The binder covers the N-terminal segment of a lipocalin-like protein from Nocardiaceae, together with the neighbouring strands and loops. This surface offers backbone hydrogen-bonding groups, hydrophobic side chains and several acidic residues. The binder is a 120-residue nanobody. All structures and shifts in binding are computed predictions, unconfirmed by measurement.

Target sequence: MSEPSSIIGTWFHSYEEDTDTARVYRPRGFPFPRSRGRPGFEFRQDGTYVEYDGGPDDRGRARVGQWQDLGDGRVRTVLPEADPTPHVRTVLSVDDEVLTLDGP

Starting nanobody: QLQLQESGPGLVKPSETLSLTCTVSGGSVSTLVYNWGWIRQPPGKGLEWIGHILSSLRPKYNPSLENRVTISVDTSKNQFSLKLSSVTAADTAVYYCARLDGRLKYFDHRGQGTLVTVSS

Backbone model:
Amino acid sequence: MSEPSSIIGTWFHSYEEDTDTARVYRPRGFPFPRSRGRPGFEFRQDGTYVEYDGGPDDRGRARVGQWQDLGDGRVRTVLPEADPTPHVRTVLSVDDEVLTLDGP
Amino acid sequence: QLQLQESGPGLVKPSETLSLTCTVSGGSVSTLVYNWGWIRQPPGKGLEWIGHILSSLRPKYNPSLENRVTISVDTSKNQFSLKLSSVTAADTAVYYCARLDGRLKYFDHRGQGTLVTVSS
Repeated sequence: MSEPSSIIGTWFHSYEEDTDTARVYRPRGFPFPRSRGRPGFEFRQDGTYVEYDGGPDDRGRARVGQWQDLGDGRVRTVLPEADPTPHVRTVLSVDDEVLTLDGP
Repeated sequence: QLQLQESGPGLVKPSETLSLTCTVSGGSVSTLVYNWGWIRQPPGKGLEWIGHILSSLRPKYNPSLENRVTISVDTSKNQFSLKLSSVTAADTAVYYCARLDGRLKYFDHRGQGTLVTVSS
């Protein structure tokens, strides 16, 4: 059975692959070029959302919040202790190798 | 509560296309969390994965069937479907639609199944 696709998991920003309209994310273990920090996020099945800010010592802060599947290809995230304003992103594509979101 | 229900003809002639629909209630086929899939069980044999799809994105298929299978989603009806072309007697089976938990790689909900017989 081929690997199922899902937004669930941890994704790191592959900003080298970004376009004007799309932001590209790769899973843990992807052979990124060396960088000073690589921001990312995690969607958990229980609705937990984690944002990693890619701090300078590879120990970036994790901020915990919630996410919600809006049921139409969009996700809503909130980090209530950092910024209580919800953000909505559209998933352009996802498989076991790449997640692509529309740009901010 | 999530429910899945198969529908479609139970008798299909050889060389024709088997066509089934799964109606989902208590959840959305457009979710980005779970894949929606088809499995089958021929008489006296084990379960065989046919394929699955995440939302309306590109489906993934069992390589042994991929040149004959199409899985698609109708979000307006909250349904997903199976088409299997050029059927033979070997395609006689109970067909189930199911939700796949990709993290654990197993189907965590499935319909009651529908027998499809391929016969002249």

Numbering is sequential along each chain and follows no antibody scheme. Residues belong to the binder unless labelled as the target's.

At the start, CDR1 lies against target S5 to I8 and reaches target Q45, W67 and D69. CDR2 meets target P4 to S6, CDR3 meets target E3, P4 and I8, and framework W49 rests on target M1 and S2.

## Variant 1: N35S

With N35S, the binder is predicted to bind more avidly. Both side chains at this CDR1 position hydrogen-bond to the backbone of target S5, and K60 in CDR2 gains a salt bridge to target D95. The shorter serine may let the surfaces settle together more easily. N35S is carried forward.

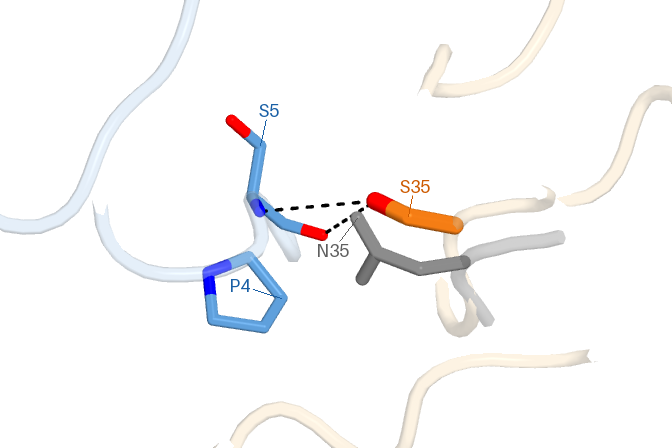
N35S beside target P4 and S5, with the old side chain gray, the new one orange and target residues blue. Only one of the repeated predictions is pictured each time, with dashes for its possible hydrogen bonds; the description keeps to bonds found in a majority of the models.

## Variant 2: S35A

S35A leaves the nanobody a weaker predicted binder. Alanine lacks the hydroxyl that bonds to the backbone of target S5 and only grazes that residue. The lost bond probably explains the decline, which a new contact between K105 and target P4 does not offset. Serine stays.

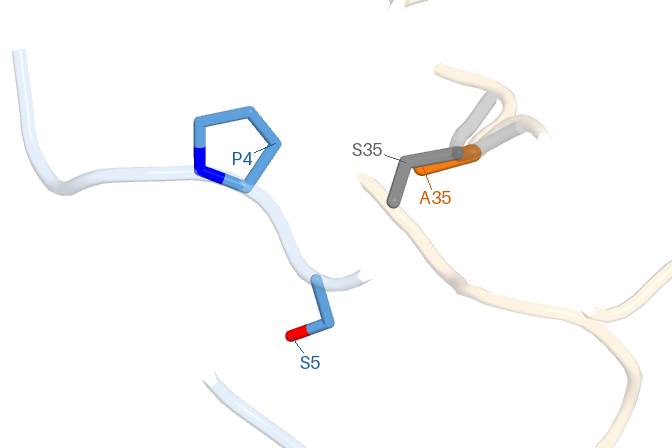
S35A beside target P4 and S5.

## Variant 3: L32D and K60Y

In modelled binding, the L32D/K60Y variant falls far below the best design so far. It has no reliable pose and is dropped. L32 in CDR1 had nestled among target I7, G73 and V91, where aspartate would bring charge into a nonpolar site near target D69. Tyrosine cannot reproduce the K60 salt bridge to target D95. Either change could be responsible.

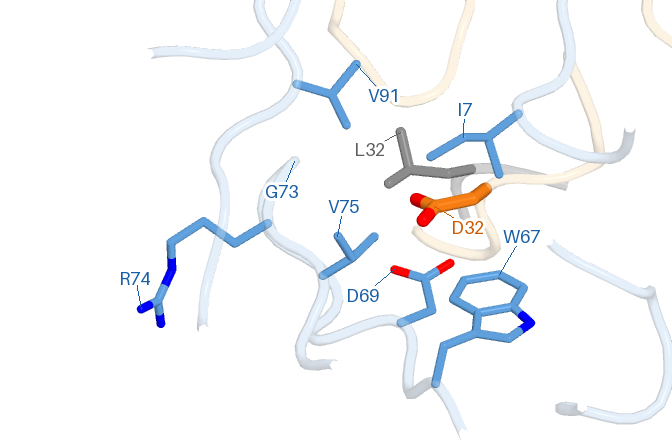
L32D laid onto the earlier pose, among target I7, W67, D69, G73 and V91.

## Variant 4: Y106H

Introduced into the best design so far, Y106H is predicted to leave binding about the same. Neither ring at this CDR3 position makes lasting contact with the target, consistent with the neutral result, although K105 gains contact with target P4. The change is not adopted here.

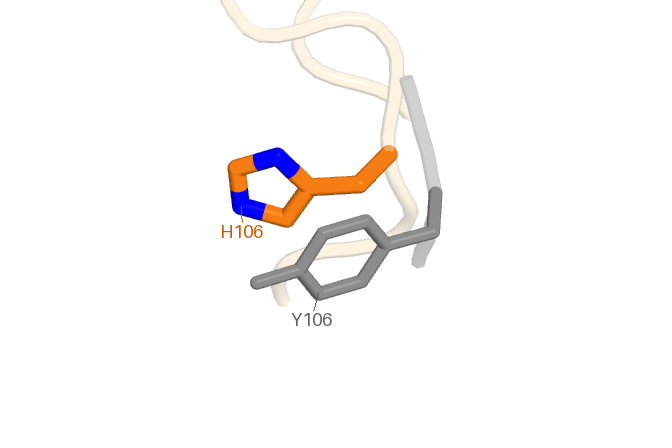
Y106H, with no target residue close enough to be drawn.

## Variant 5: T31R and K105H

The next pair, T31R and K105H, is expected to hurt binding severely. T31 in CDR1 had hydrogen-bonded to target D69, and K105 in CDR3 had formed a salt bridge with target E3. Arginine may be too long for the first role, and mostly neutral histidine poorly suited to the second. The variant cannot be placed with confidence and is discarded.

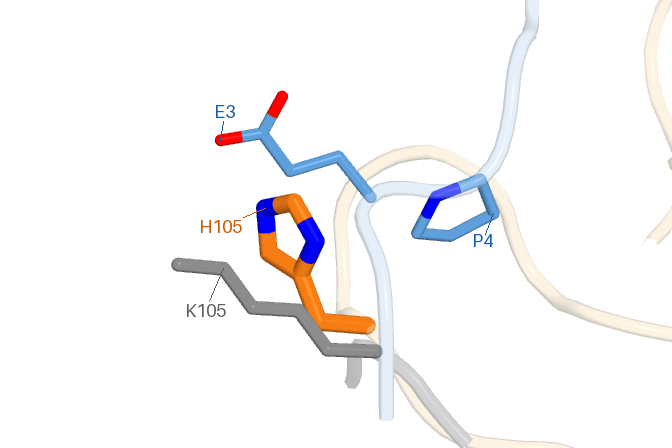
K105H beside target E3 and P4.

## Variant 6: S35A and D101E

Against the target, the S35A/D101E variant is predicted to perform worse than the best design so far. The bond to the backbone of target S5 is lost again, while position 101 in CDR3 merely trades a glancing contact with target P4 for one with target Q45. S35A alone could account for the decline. Neither change is kept.

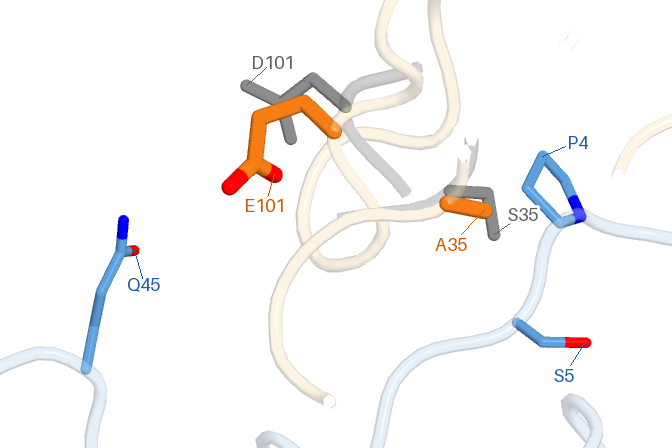
S35A and D101E with target P4, S5 and Q45.

## Variant 7: V33A and K60S

With V33A and K60S, the binder is expected to bind far less avidly. V33 in CDR1 had sat against target I8, Q45 and W67, a patch that alanine would cover less fully. Serine has neither the charge nor the reach of K60 for target D95. No dependable pose emerges, the two effects cannot be separated, and the pair is dropped.

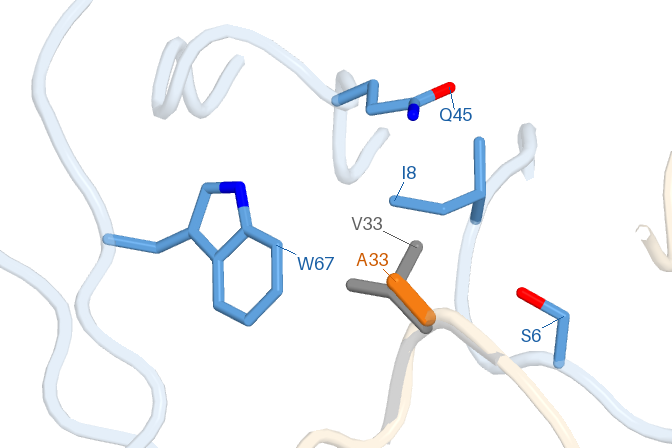
V33A laid onto the earlier pose, with target S6, I8, Q45 and W67.

## Variant 8: L54F and S55F

L54F and S55F leave the nanobody a much weaker predicted binder. In CDR2, L54 had rested on target S5 and S6, while S55 had skimmed target G73. Two adjacent aromatic rings may crowd this region, though the pose is too uncertain to show it. Both are discarded.

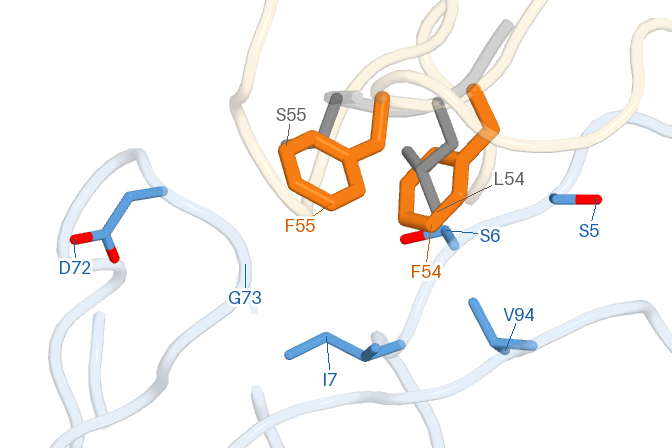
L54F and S55F near target S5, S6, G73 and V94.

## Variant 9: L32I and L100I

The computed binding of the L32I/L100I variant greatly underperforms the best design so far. L32 had contacted target I7, G73 and V91, and L100 in CDR3 had lain against target P4. Isoleucine is similarly hydrophobic but branches nearer the backbone, so the loss of a reliable pose suggests that shape matters at one or both sites. The pair is not kept.

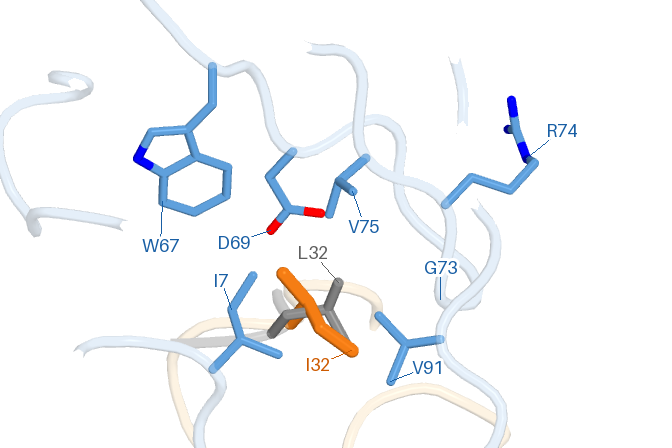
L32I among target I7, W67, D69, G73 and V91.

## Variant 10: S35H and S55G

Built into the best design so far, S35H and S55G sharply loosen modelled binding. Histidine may not fit where serine bonds to the backbone of target S5, and glycine may make CDR2 more flexible near target G73. Without a trustworthy pose, both explanations remain tentative. The serines are retained.

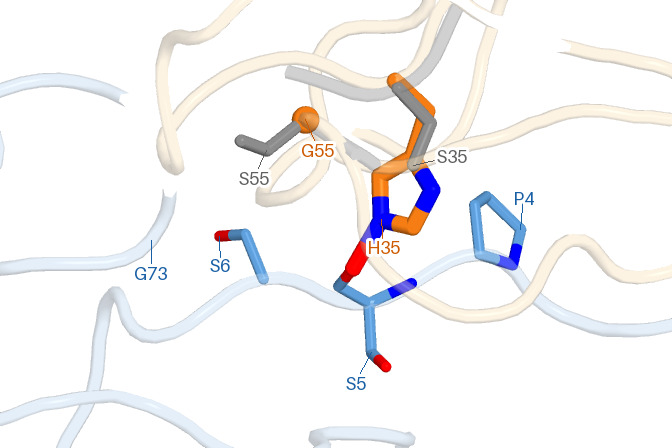
S35H and S55G with target P4, S5, S6 and G73.

## Variant 11: S30Y and S55R

Taken together, S30Y and S55R are predicted to harm binding greatly. S30 in CDR1 had only brushed target D69 and G71, and S55 target G73, so lost contacts explain little. The larger side chains may lack room beside this target loop. The variant has no well-defined placement and is set aside.

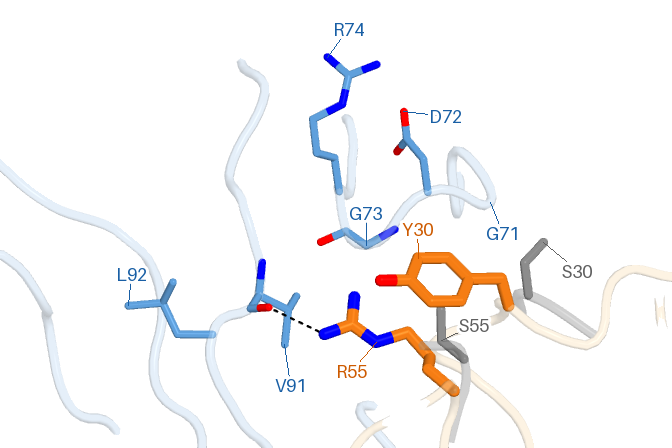
S30Y and S55R near target G71, D72, G73 and R74.

## Variant 12: L100M and D101F

Against the target, the L100M/D101F variant is predicted to perform better than the best design so far. Methionine maintains the contact with target P4. Whereas D101 hardly reached that proline, F101 lies against target S6, I8 and Q45. Meanwhile, V33 loses contact with target Q45, and K105 loses its packing and salt bridge with target E3. Added nonpolar coverage plausibly outweighs these losses, although neither change is tested alone. Both are carried forward.

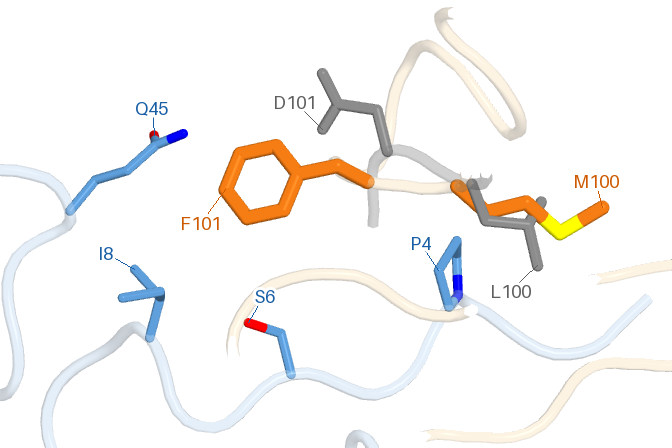
L100M and D101F with target P4, S6, I8 and Q45.

## Variant 13: S56T and Y106H

With S56T and Y106H, predicted binding is far weaker. Position 56 in CDR2, previously free of steady contact, now grazes target D72. Y106 had come to rest on target M1, a contact that histidine does not keep. W49 also leaves target M1 and F101 leaves target I8, while V33 regains target Q45. These shifts do not clearly explain so large a decline. The pair is dropped.

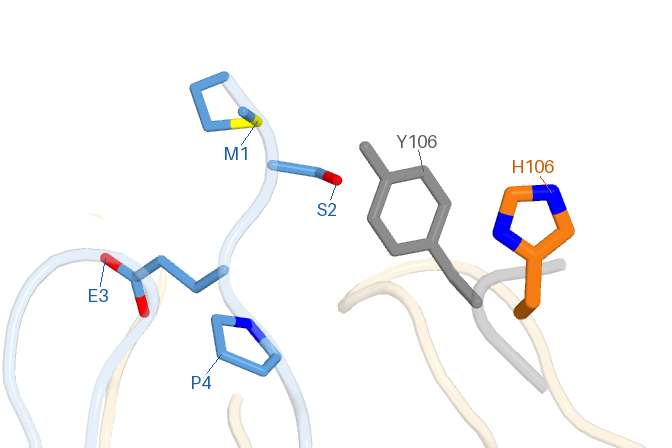
Y106H near target M1, S2, E3 and P4.

## Variant 14: S55Y and L57N

S55Y and L57N make the nanobody a much weaker binder in the prediction. L57 in CDR2 had leaned on target S93, and polar asparagine may replace that packing poorly. Tyrosine adds bulk where S55 just reached target G73. No reliable pose is available to distinguish these effects, and neither change is kept.

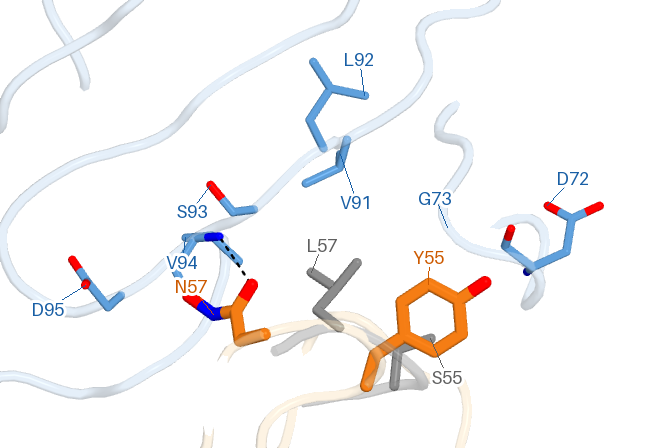
S55Y and L57N near target D72, G73, S93 and V94.

## Variant 15: S35P and F101D

In computed binding, the S35P/F101D variant underperforms the best design so far. Proline loses the hydrogen bond to target S5 and only skims target P4 and S5. Aspartate gives up the ring's contacts with target S6, I8 and Q45 for a marginal one with target P4. W49, L54 and M100 also lose contact with target M1, S5 and P4, respectively, suggesting a looser hold on the whole segment. S35 and F101 stay.

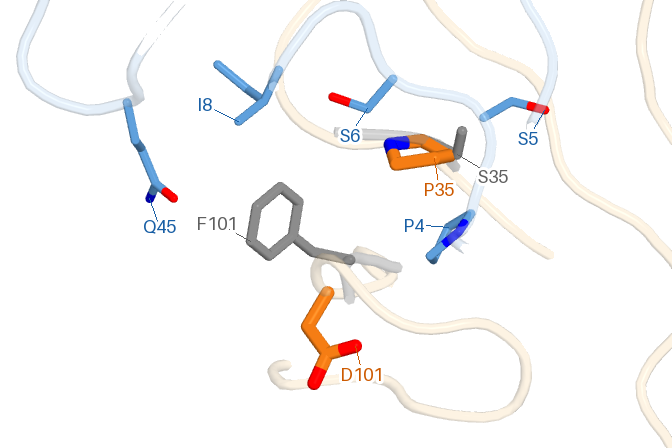
S35P and F101D with target P4, S5, S6, I8 and Q45.

## Variant 16: Y34K and L54I

Engineered into the best design so far, Y34K and L54I greatly loosen predicted binding. Y34 in CDR1 had hydrogen-bonded to target Q45, and L54 had covered target S5, S6 and V94. Flexible lysine may not hold that bond, and isoleucine may fit the surface less well. The resulting pose is uncertain, and both changes are discarded.

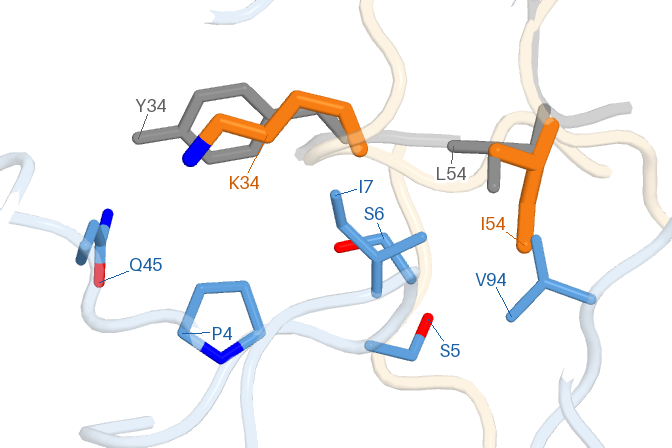
Y34K and L54I near target S5, S6, Q45 and V94.

## Variant 17: K105P and Y106H

The combination of K105P and Y106H is predicted to help binding. K105 had only brushed target P4 and Y106 had rested on target M1, but neither replacement steadily touches the target. Instead, H52 in CDR2 gains a hydrogen bond to the backbone of target S5, R103 meets target M1, and V33 regains target Q45. W49 loses target M1, and F101 loses target I8.

The benefit appears indirect, perhaps through a reshaped or stiffer CDR3. Y106H alone was neutral in an earlier design, which hints at a role for proline without isolating it. Both changes are carried forward.

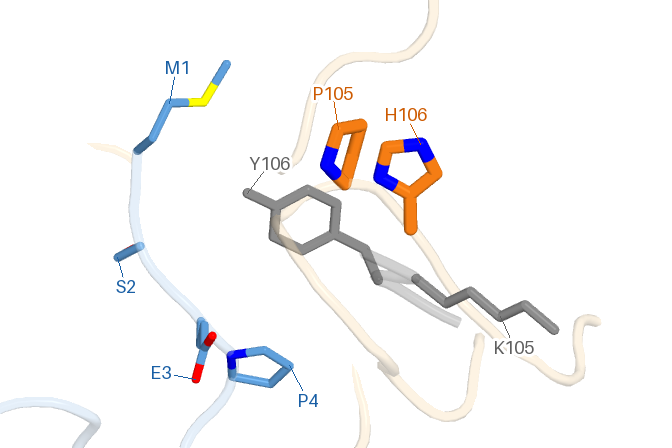
K105P and Y106H near target M1, S2, E3 and P4.

## The final design and what the target favors

The best design overall combines N35S, L100M, D101F, K105P and Y106H. Its predicted binding is far better than that of the start, and its interface is modelled with confidence.

Final nanobody: QLQLQESGPGLVKPSETLSLTCTVSGGSVSTLVYSWGWIRQPPGKGLEWIGHILSSLRPKYNPSLENRVTISVDTSKNQFSLKLSSVTAADTAVYYCARMFGRLPHFDHRGQGTLVTVSS

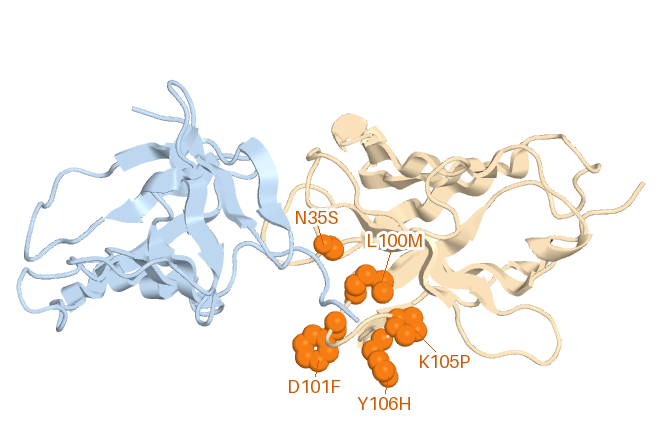
The final complex, with the target pale blue, the binder pale orange and side chains that differ from the start as orange spheres.

The predictions favor a CDR1 that closely follows the target's N-terminal backbone. L32 pairs backbone to backbone with target I7 and packs toward target G73 and V91, while V33 covers target I8, Q45 and W67. Around these aliphatic residues, S30, T31 and Y34 hydrogen-bond to target G71, D69 and Q45, respectively. The clearest preference is at position 35, where a small hydrogen-bonding side chain suits the backbone of target S5 and serine outperforms both asparagine and alanine.

In CDR2, the favored arrangement has H52 bonding to target S5, leucines at 54 and 57 against target V94 and S93, and a positive charge at 60 facing target D95 and D96. In CDR3, M100 covers target P4, R103 rests on target M1, and L104 lies along target S2 to P4 with a backbone hydrogen bond. Nonpolar residues at 100 and 101 are favored as a pair, although F101 is not among the steady contacts of the final model. Positions 105 and 106 need not touch the target.

The predictions argue against losing the hydrogen bond at 35. They also disfavor charge or altered branching at 32, a smaller residue at 33, replacement of L54 or K60, and added bulk at 30 or 55. These latter cautions are less certain, because each rests on changes made in pairs.